Client: My target is a fungal ferroxidase: MDHLTEYLEEKLDELDVDGSDVEYSSGVLTVKLGDRGTYVINKQPPNKQIWLSSPISGPKRYDYDLDHRVWFYHRDGDLMHDLLNRELRELLGDETISVDLAEQED

My starting minibinder is: SWAGLPPAERNRVAFEAFAYGVLRNYPDDATRRRIVAILLRVFLGLPLTEARYQEIKAEAERRRRQQ

Structure prediction before any mutation:
């Protein structure tokens, strides 16, 4: 979560996104994108899940695949980093956005 | 579907998806309160109050029993 927070802070500042704000507190990452909406990401310790709310695609729960070291959505196998890259690139108009969740392996 | 919901309803659906899970999955009450306070602010624009916290807890317990 720390790497993701820092990456997004730097990226949003670089792009000078109006009304943007990134906050990480009590295990909850809040990514405000002004009029584009707000992402909320929260790690759920007992189940080793990450819960994500997207302003585009709504709430989802991701499970950790220990063998492949990725967070995946059980209904379609979509990976959390793929969803974030796909949606953030679209919302912000920046194809260089590349979220890395490697620090999430814990 | 998510796309068909009014913005206020989308916020309420997202709040409920997170808040009830937090109350079920976090063992520490101080941590639960801190997280619920963030969720109320972010999704609903509301402050945490004791009355509101107890209402959320009661609703979470009721839903858990009904599954």
């Amino acid at each position: 979560m720390d790497h993701l927070t820092e990456y997004l802070e730097e990226k949003l500042d670089e792009l000078d996104v109006d009304g943007s704000d990134v906050e990480y507190s009590s295990g909850v990452l809040t990514v405000k994108l002004g009029d584009r909406g707000t992402y909320v990401i929260n790690k759920q310790p007992p189940n080793k899940q990450i819960w994500l709310s997207s302003p585009i695609s709504g709430p989802k729960r991701y499970d950790y695949d220990l063998d492949h070291r990725v967070w995946f959505y059980h209904r379609d196998g979509d990976l959390m980093h793929d969803l974030l890259n796909r949606e953030l690139r679209e919302l912000l108009g920046d194809e260089t956005i590349s979220v890395d969740l490697a620090e999430q392996e814990d | 579907s998510w796309a068909g919901l009014p913005p206020a309803e989308r916020n309420r659906v997202a709040f409920e998806a997170f808040a009830y899970g937090v109350l079920r999955n976090y063992p520490d009450d101080a941590t639960r309160r801190r997280i619920v306070a963030i969720l109320l602010r972010v999704f609903l624009g509301l402050p945490l109050t004791e009355a509101r916290y107890q209402e959320i807890k009661a609703e979470a317990e009721r839903r858990r029993r009904q599954q």

Where do they meet?

Consultant: Two binder helices lie across the target's strands, covering target Val28, Thr30, Val40, Asn42, Trp51 and Ser53. Binder Trp2 rests along target Pro55 to Pro59. Nothing here is measured: structures and outcomes alike are computed predictions. Each variant is compared with the baseline, the best design so far.

Client: Take binder Arg41 to Ala and Phe43 to Trp. The arginine forms a salt bridge with target Glu23, near Lys32, and the phenylalanine covers target Val40 and Ser53. Is this a worse binder?

Consultant: Yes, it is predicted to bind far worse. No reliable pose emerges. Losing the bridge or crowding in a larger ring could be responsible.

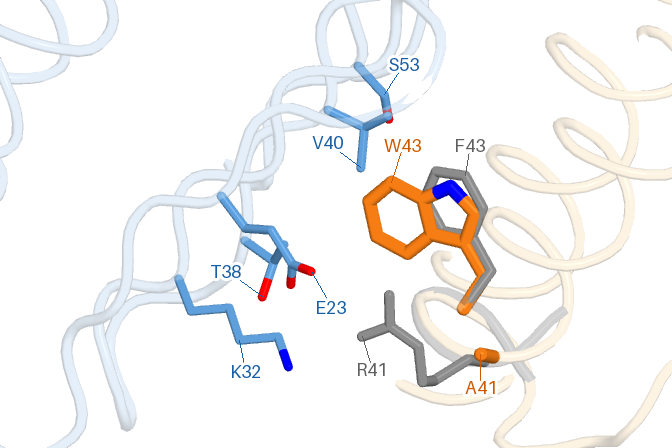
Binder Phe43 to Trp and Arg41 to Ala near target Glu23, Lys32, Val40 and Ser53, with old side chains gray, new ones orange and target residues blue. Dashes in these pictures mark polar contacts in a single prediction; the discussion ignores those that don't recur across predictions.

Client: Suppose I swap binder Phe18 to Tyr and Ile35 to Phe. The first sits against target Val40, Asn42 and Trp51 to Ser53, the second against target Val28. An upgrade?

Consultant: No, a large predicted downgrade, with no dependable placement. Both edits add bulk where space may be tight.

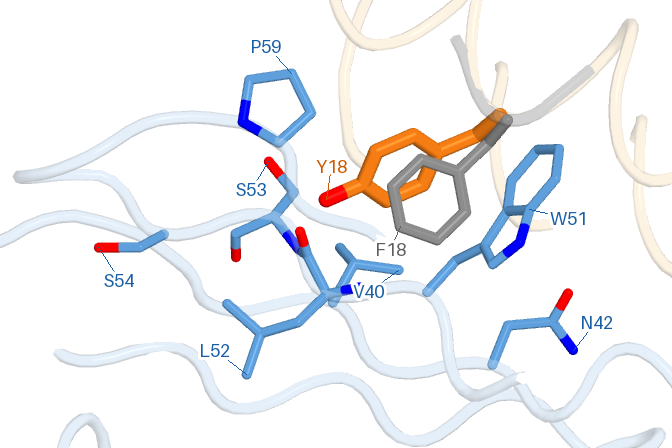
Binder Phe18 to Tyr near target Val40, Asn42 and Trp51, with the variant laid onto the earlier pose.

Client: Rank binder Gly21 to Glu plus Arg41 to Phe against the baseline. The glycine grazes target Gln44 and Trp51; the arginine pairs with target Glu23.

Consultant: The baseline is predicted to bind more strongly. The glutamate leans on target Trp51, while the phenylalanine only brushes target Lys32. The new contact may not repay the lost salt bridge.

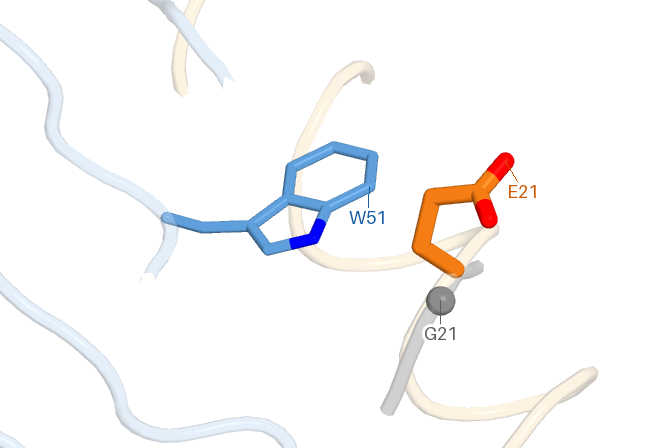
Binder Gly21 to Glu beside target Trp51.

Client: Would I regret ordering binder Trp2 to Leu with Ala17 to Asp? Both touch target Pro59, and the tryptophan also lines target Ser57 and Gly58 and hydrogen-bonds to the Pro55 backbone.

Consultant: Probably; predicted binding gets worse. Leucine keeps only target Pro59. The aspartate pairs with target Arg61 and binder Ile35 reaches target Ser26, but losing the broad ring's hold on the loop may outweigh that.

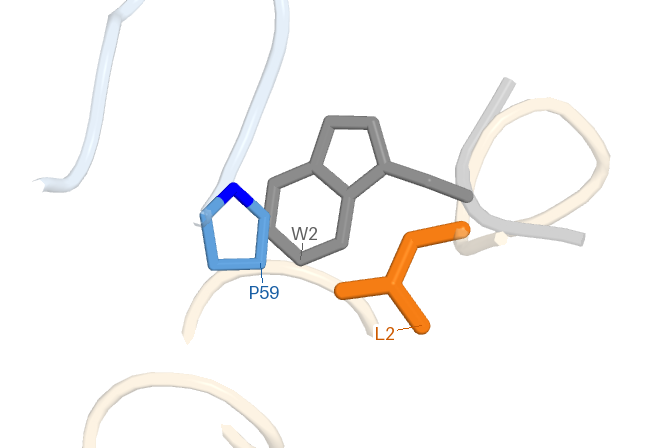
Binder Trp2 to Leu near target Pro59, with the old binder laid onto the new pose.

Client: Give me a verdict on binder Phe18 to Met with Gly21 to Asn. The ring occupies the patch around target Val40 and Trp51, whose edge the glycine skims.

Consultant: Improvement, as predicted, so both edits enter the baseline. Methionine holds target Val40, Trp51 and Ser53, and asparagine rests on and hydrogen-bonds to that tryptophan. A flexible hydrophobic chain beside a polar partner may fit better, though neither edit is tested alone.

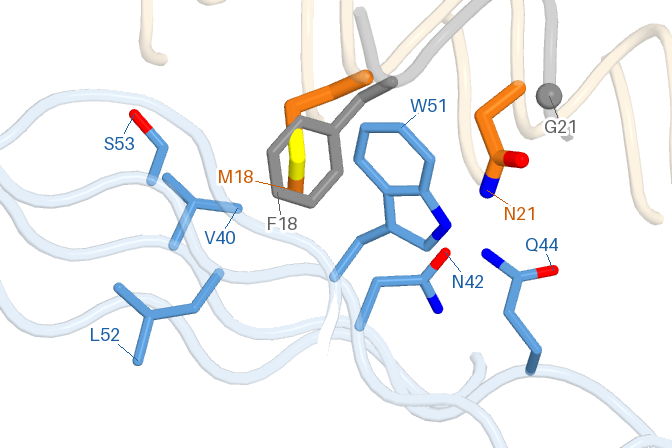
Binder Phe18 to Met and Gly21 to Asn near target Val40, Trp51 and Ser53.

Client: Is binding worse after binder Met18 to Asn and Arg41 to Leu? The methionine has those contacts, and the arginine still bridges to target Glu23.

Consultant: Yes, much worse in the prediction, which finds no convincing pose. Short, polar asparagine probably covers the hydrophobic patch poorly, and leucine cannot form the bridge.

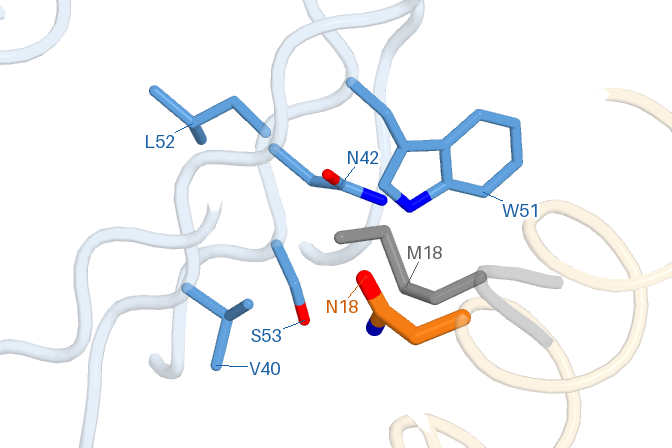
Binder Met18 to Asn near target Val40, Trp51 and Ser53.

Client: Would binder Val22 to Leu and Val42 to Leu be an upgrade? The first hardly reaches target Asn42; the second sits on target Thr30.

Consultant: No, a steep computed downgrade. Binder Leu42 adds target Val40 and binder Leu22 stays marginal, while the bridge to target Glu23 disappears. The longer chains may disturb helix packing, but the contacts don't explain so large a drop.

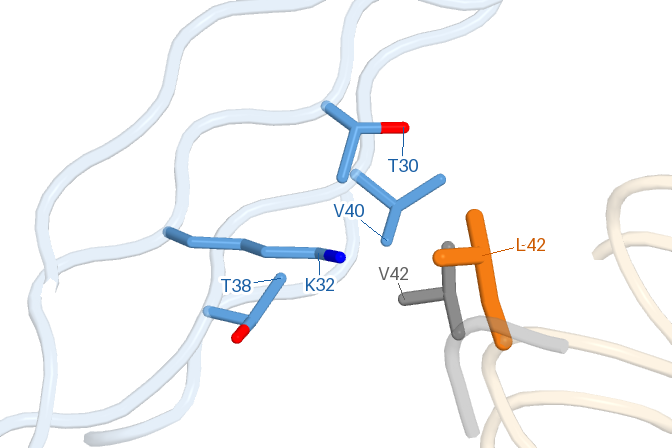
Binder Val42 to Leu near target Thr30 and Val40.

Client: How does binder Val22 to Ile with Ile35 to Gly rank? The valine grazes target Asn42, and the isoleucine covers target Val28.

Consultant: The baseline is predicted to be far stronger. Glycine loses that contact, although binder Arg34 gains a hydrogen bond to target Ser26. Glycine likely leaves a gap and loosens the helix.

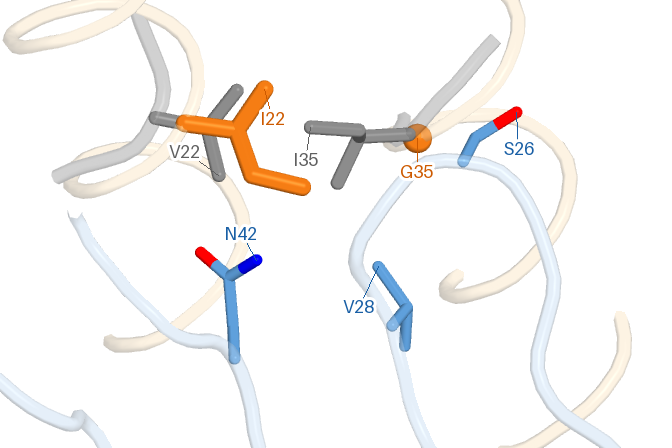
Binder Ile35 to Gly and Val22 to Ile near target Ser26, Val28 and Asn42.

Client: Would I regret binder Pro6 to Ser and Pro47 to Glu? Both are loop residues without lasting target contact.

Consultant: No, predicted binding improves, and both are carried forward. Neither new residue engages the target. Binder Trp2 adds contact with target Pro55 and Ile56, and binder Arg10 hydrogen-bonds to the target Pro55 backbone, while the bridge to target Glu23 goes. The benefit seems indirect, perhaps from freer loops.

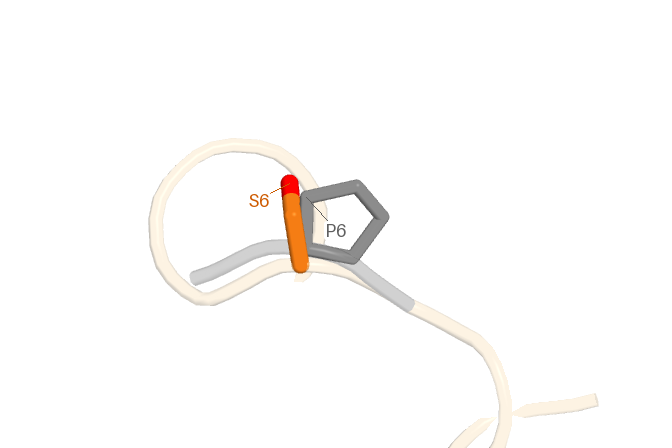
Binder Pro6 to Ser, with no target residue close enough to draw.

Client: A verdict on binder Ile35 to Met and Phe43 to His? The first touches target Val28, the second target Val40 and Ser53.

Consultant: Decline, and a large one as modelled. Methionine spreads over target Ser26 to Val28, but histidine keeps only target Val40, and the hydrogen bonds to target Pro55 vanish. A more polar ring may suit this spot poorly.

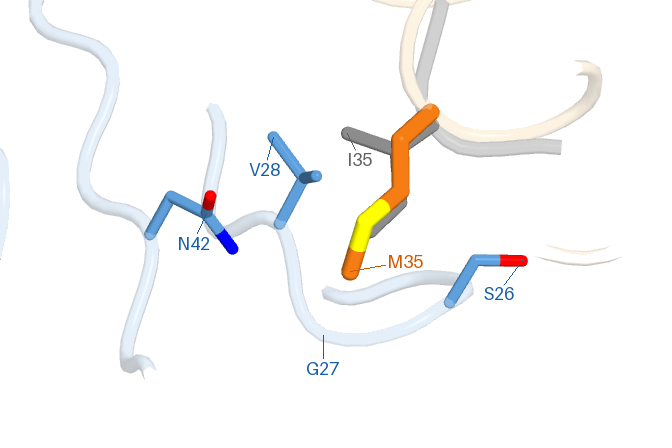
Binder Ile35 to Met near target Ser26, Gly27 and Val28.

Client: Is binding worse with binder Met18 to Gln and Asn21 to Gly? The methionine covers target Val40, Trp51 and Ser53; the asparagine now hydrogen-bonds to target Gln44 and Trp51.

Consultant: Yes, it is expected to bind worse. Glutamine hydrogen-bonds to target Asn42, Ser53 and nearby backbone, while glycine makes little contact. Burying an amide costs it its water partners, so the new bonds may not repay what is lost.

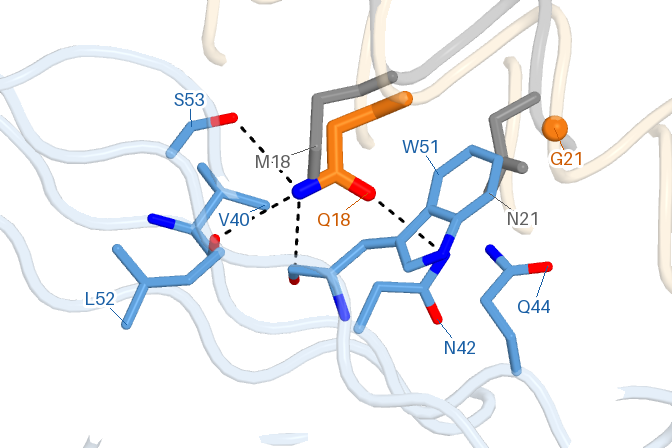
Binder Met18 to Gln and Asn21 to Gly near target Val40, Asn42, Trp51 and Ser53.

Client: Suppose I take binder Arg10 to His and Phe43 to His. The arginine bonds to the target Pro55 backbone; the ring lies on target Val40 and Ser53. An upgrade?

Consultant: No, a severe predicted downgrade, with the pose left uncertain. Histidine probably lacks both arginine's reach and phenylalanine's hydrophobicity.

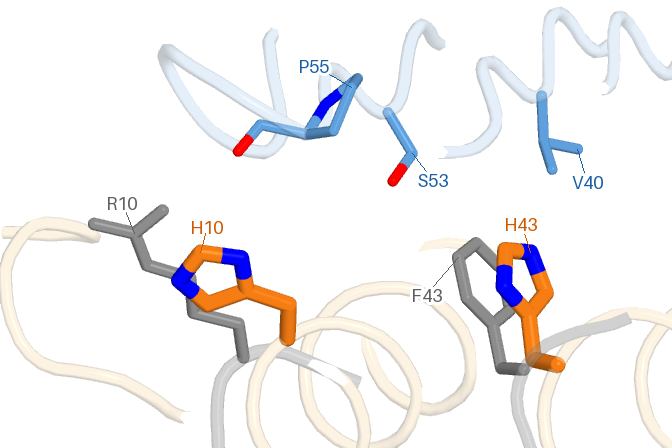
Binder Phe43 to His and Arg10 to His near target Val40, Ser53 and Pro55.

Client: Rank binder Tyr26 to Lys with Val42 to Pro. The tyrosine hydrogen-bonds to target Asn42 and the Lys43 backbone and touches Gln44; the valine meets target Thr30.

Consultant: The baseline is far stronger in the prediction, and the variant has no trustworthy pose. Proline inside the second helix is the likelier culprit, since it breaks backbone hydrogen bonding.

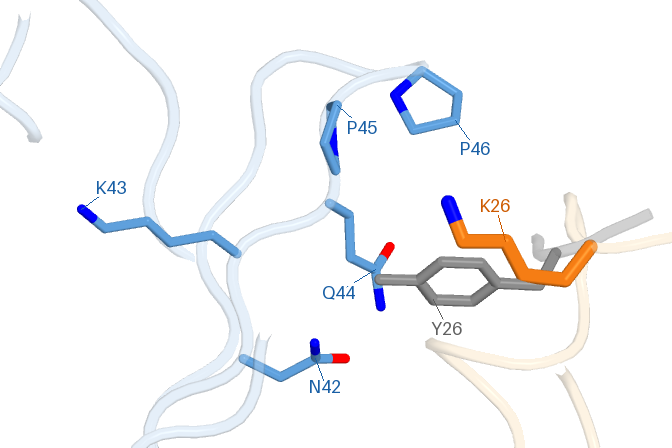
Binder Tyr26 to Lys near target Asn42, Lys43 and Gln44, with the variant laid onto the earlier pose.

Client: Would I regret binder Met18 to Glu and Asn21 to Asp? Both currently lie against target Trp51.

Consultant: Probably; computed binding gets much worse. Both acids make hydrogen bonds, and the aspartate pairs with target Arg61, but binder Tyr26 loses its bond to target Asn42. Partly burying two neighboring negative charges likely costs more than it returns.

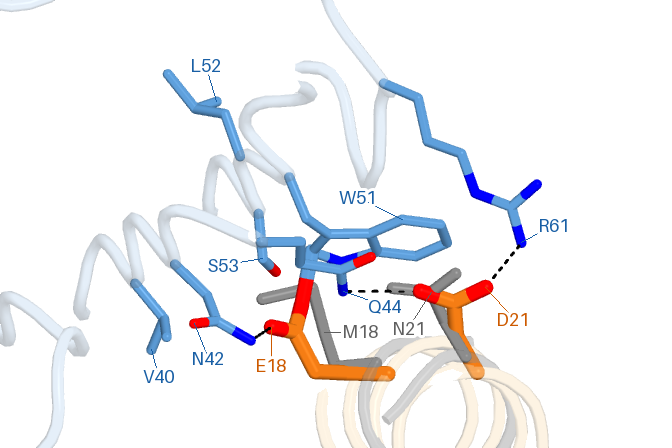
Binder Met18 to Glu and Asn21 to Asp near target Asn42, Gln44, Trp51 and Arg61.

Client: A verdict on binder Tyr26 to Lys with Phe43 to Ile? The first engages target Asn42 to Gln44, the second target Val40 and Ser53.

Consultant: Decline, by prediction. Lysine only skims target Lys43 to Pro45, and isoleucine misses target Ser53. The bridge to target Glu23 returns, apparently too little to replace the two rings.

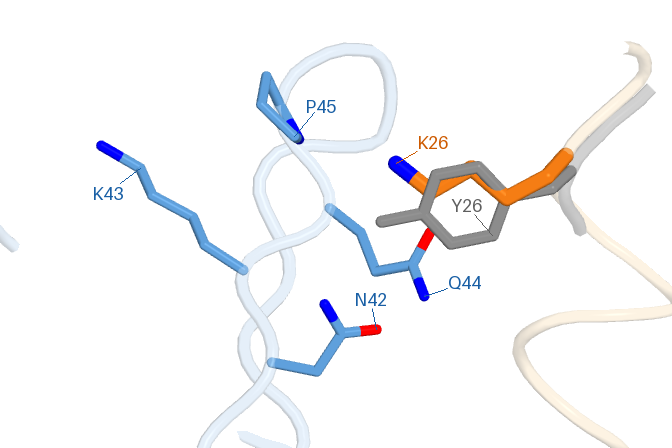
Binder Tyr26 to Lys near target Asn42 to Pro45.

Client: Is the binder worse after Val22 to Ile and Ile38 to Val? The valine brushes target Asn42; the isoleucine spans target Ser25 and Val28.

Consultant: Yes, predicted binding is far worse. Binder Ile22 reaches target Gln44, but binder Val38 loses target Ser25, and binder Met18 slips off target Ser53. Every variant enlarging binder Val22 fares badly, suggesting crowding, though each carries another edit.

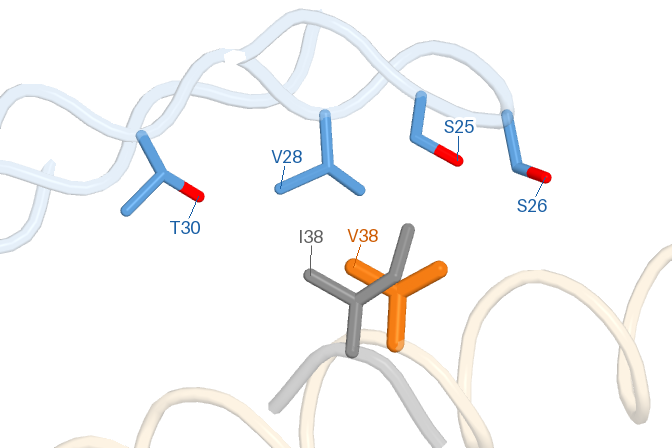
Binder Ile38 to Val near target Ser25 and Val28.

Client: Would binder Tyr26 to Glu with Leu39 to Phe be an upgrade? The tyrosine bonds to target Asn42 and Lys43; the leucine scarcely reaches target Val40.

Consultant: Yes, a predicted upgrade, and it becomes the baseline. Glutamate makes no lasting contact, but phenylalanine lies across target Val28, Val40 and Asn42, and binder Met18 adds target Leu52. Fuller hydrophobic coverage plausibly outweighs the lost hydrogen bonds.

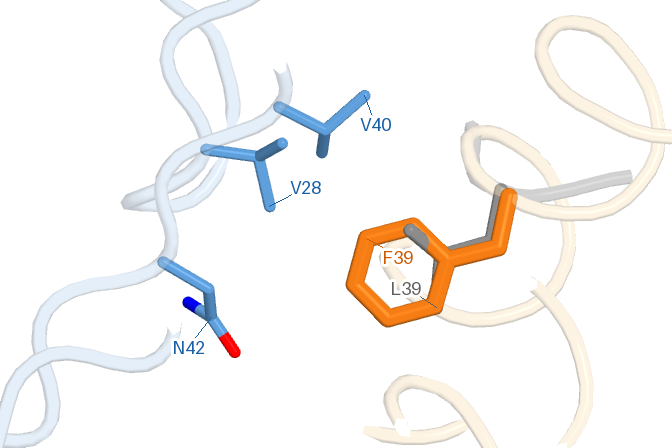
Binder Leu39 to Phe near target Val28, Val40 and Asn42.

Client: Rank binder Glu26 to Tyr with Leu44 to Pro. Neither current residue steadily touches the target.

Consultant: The baseline is expected to bind far more strongly. Tyrosine regains its hydrogen bonds, yet binder Asn21 loses its bond to target Trp51, and binder Phe43 leaves target Ser53. Proline may distort the end of the second helix.

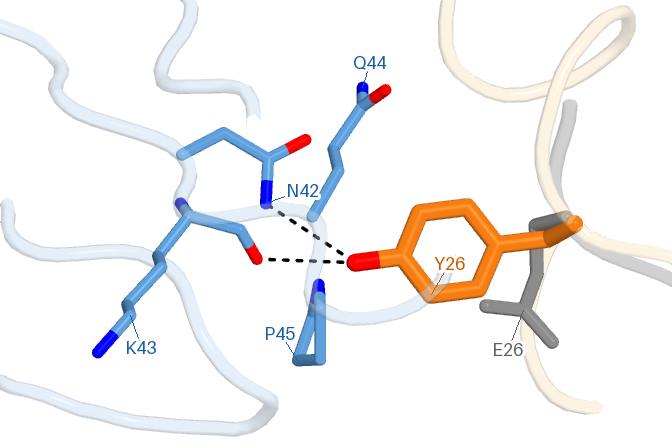
Binder Glu26 to Tyr near target Asn42, Lys43 and Gln44.

Client: Which design comes out best?

Consultant: The one carrying Pro6 to Ser, Phe18 to Met, Gly21 to Asn, Tyr26 to Glu, Leu39 to Phe and Pro47 to Glu, predicted to bind far better than the start: SWAGLSPAERNRVAFEAMAYNVLRNEPDDATRRRIVAIFLRVFLGLELTEARYQEIKAEAERRRRQQ

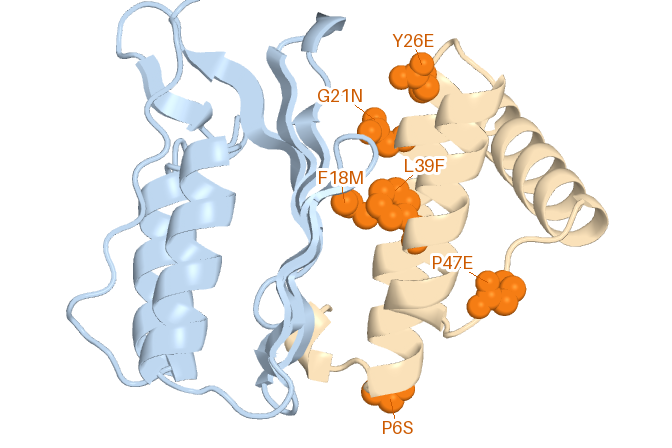
The final complex, target pale blue and binder pale orange, with side chains that differ from the start as orange spheres.

Client: So what does this target want?

Consultant: The predictions favor hydrophobic cover over its strands: binder Met18, Phe39 and Phe43 around target Val40, binder Ile35 and Ile38 on target Val28, and binder Val42 on target Thr30. They also favor a neutral hydrogen-bonding residue, binder Asn21, at target Trp51, and a broad ring, binder Trp2, along target Pro55 to Pro59. The bridge to target Glu23 and the bonds from binder Tyr26 look expendable.

Since the edits come in pairs, single-position lessons are inferences. On the binder, the predictions favor avoiding polar or charged residues at 18, extra bulk at 22, shorter chains at 2, 35 and 38, replacements for Phe43, and proline in the second helix.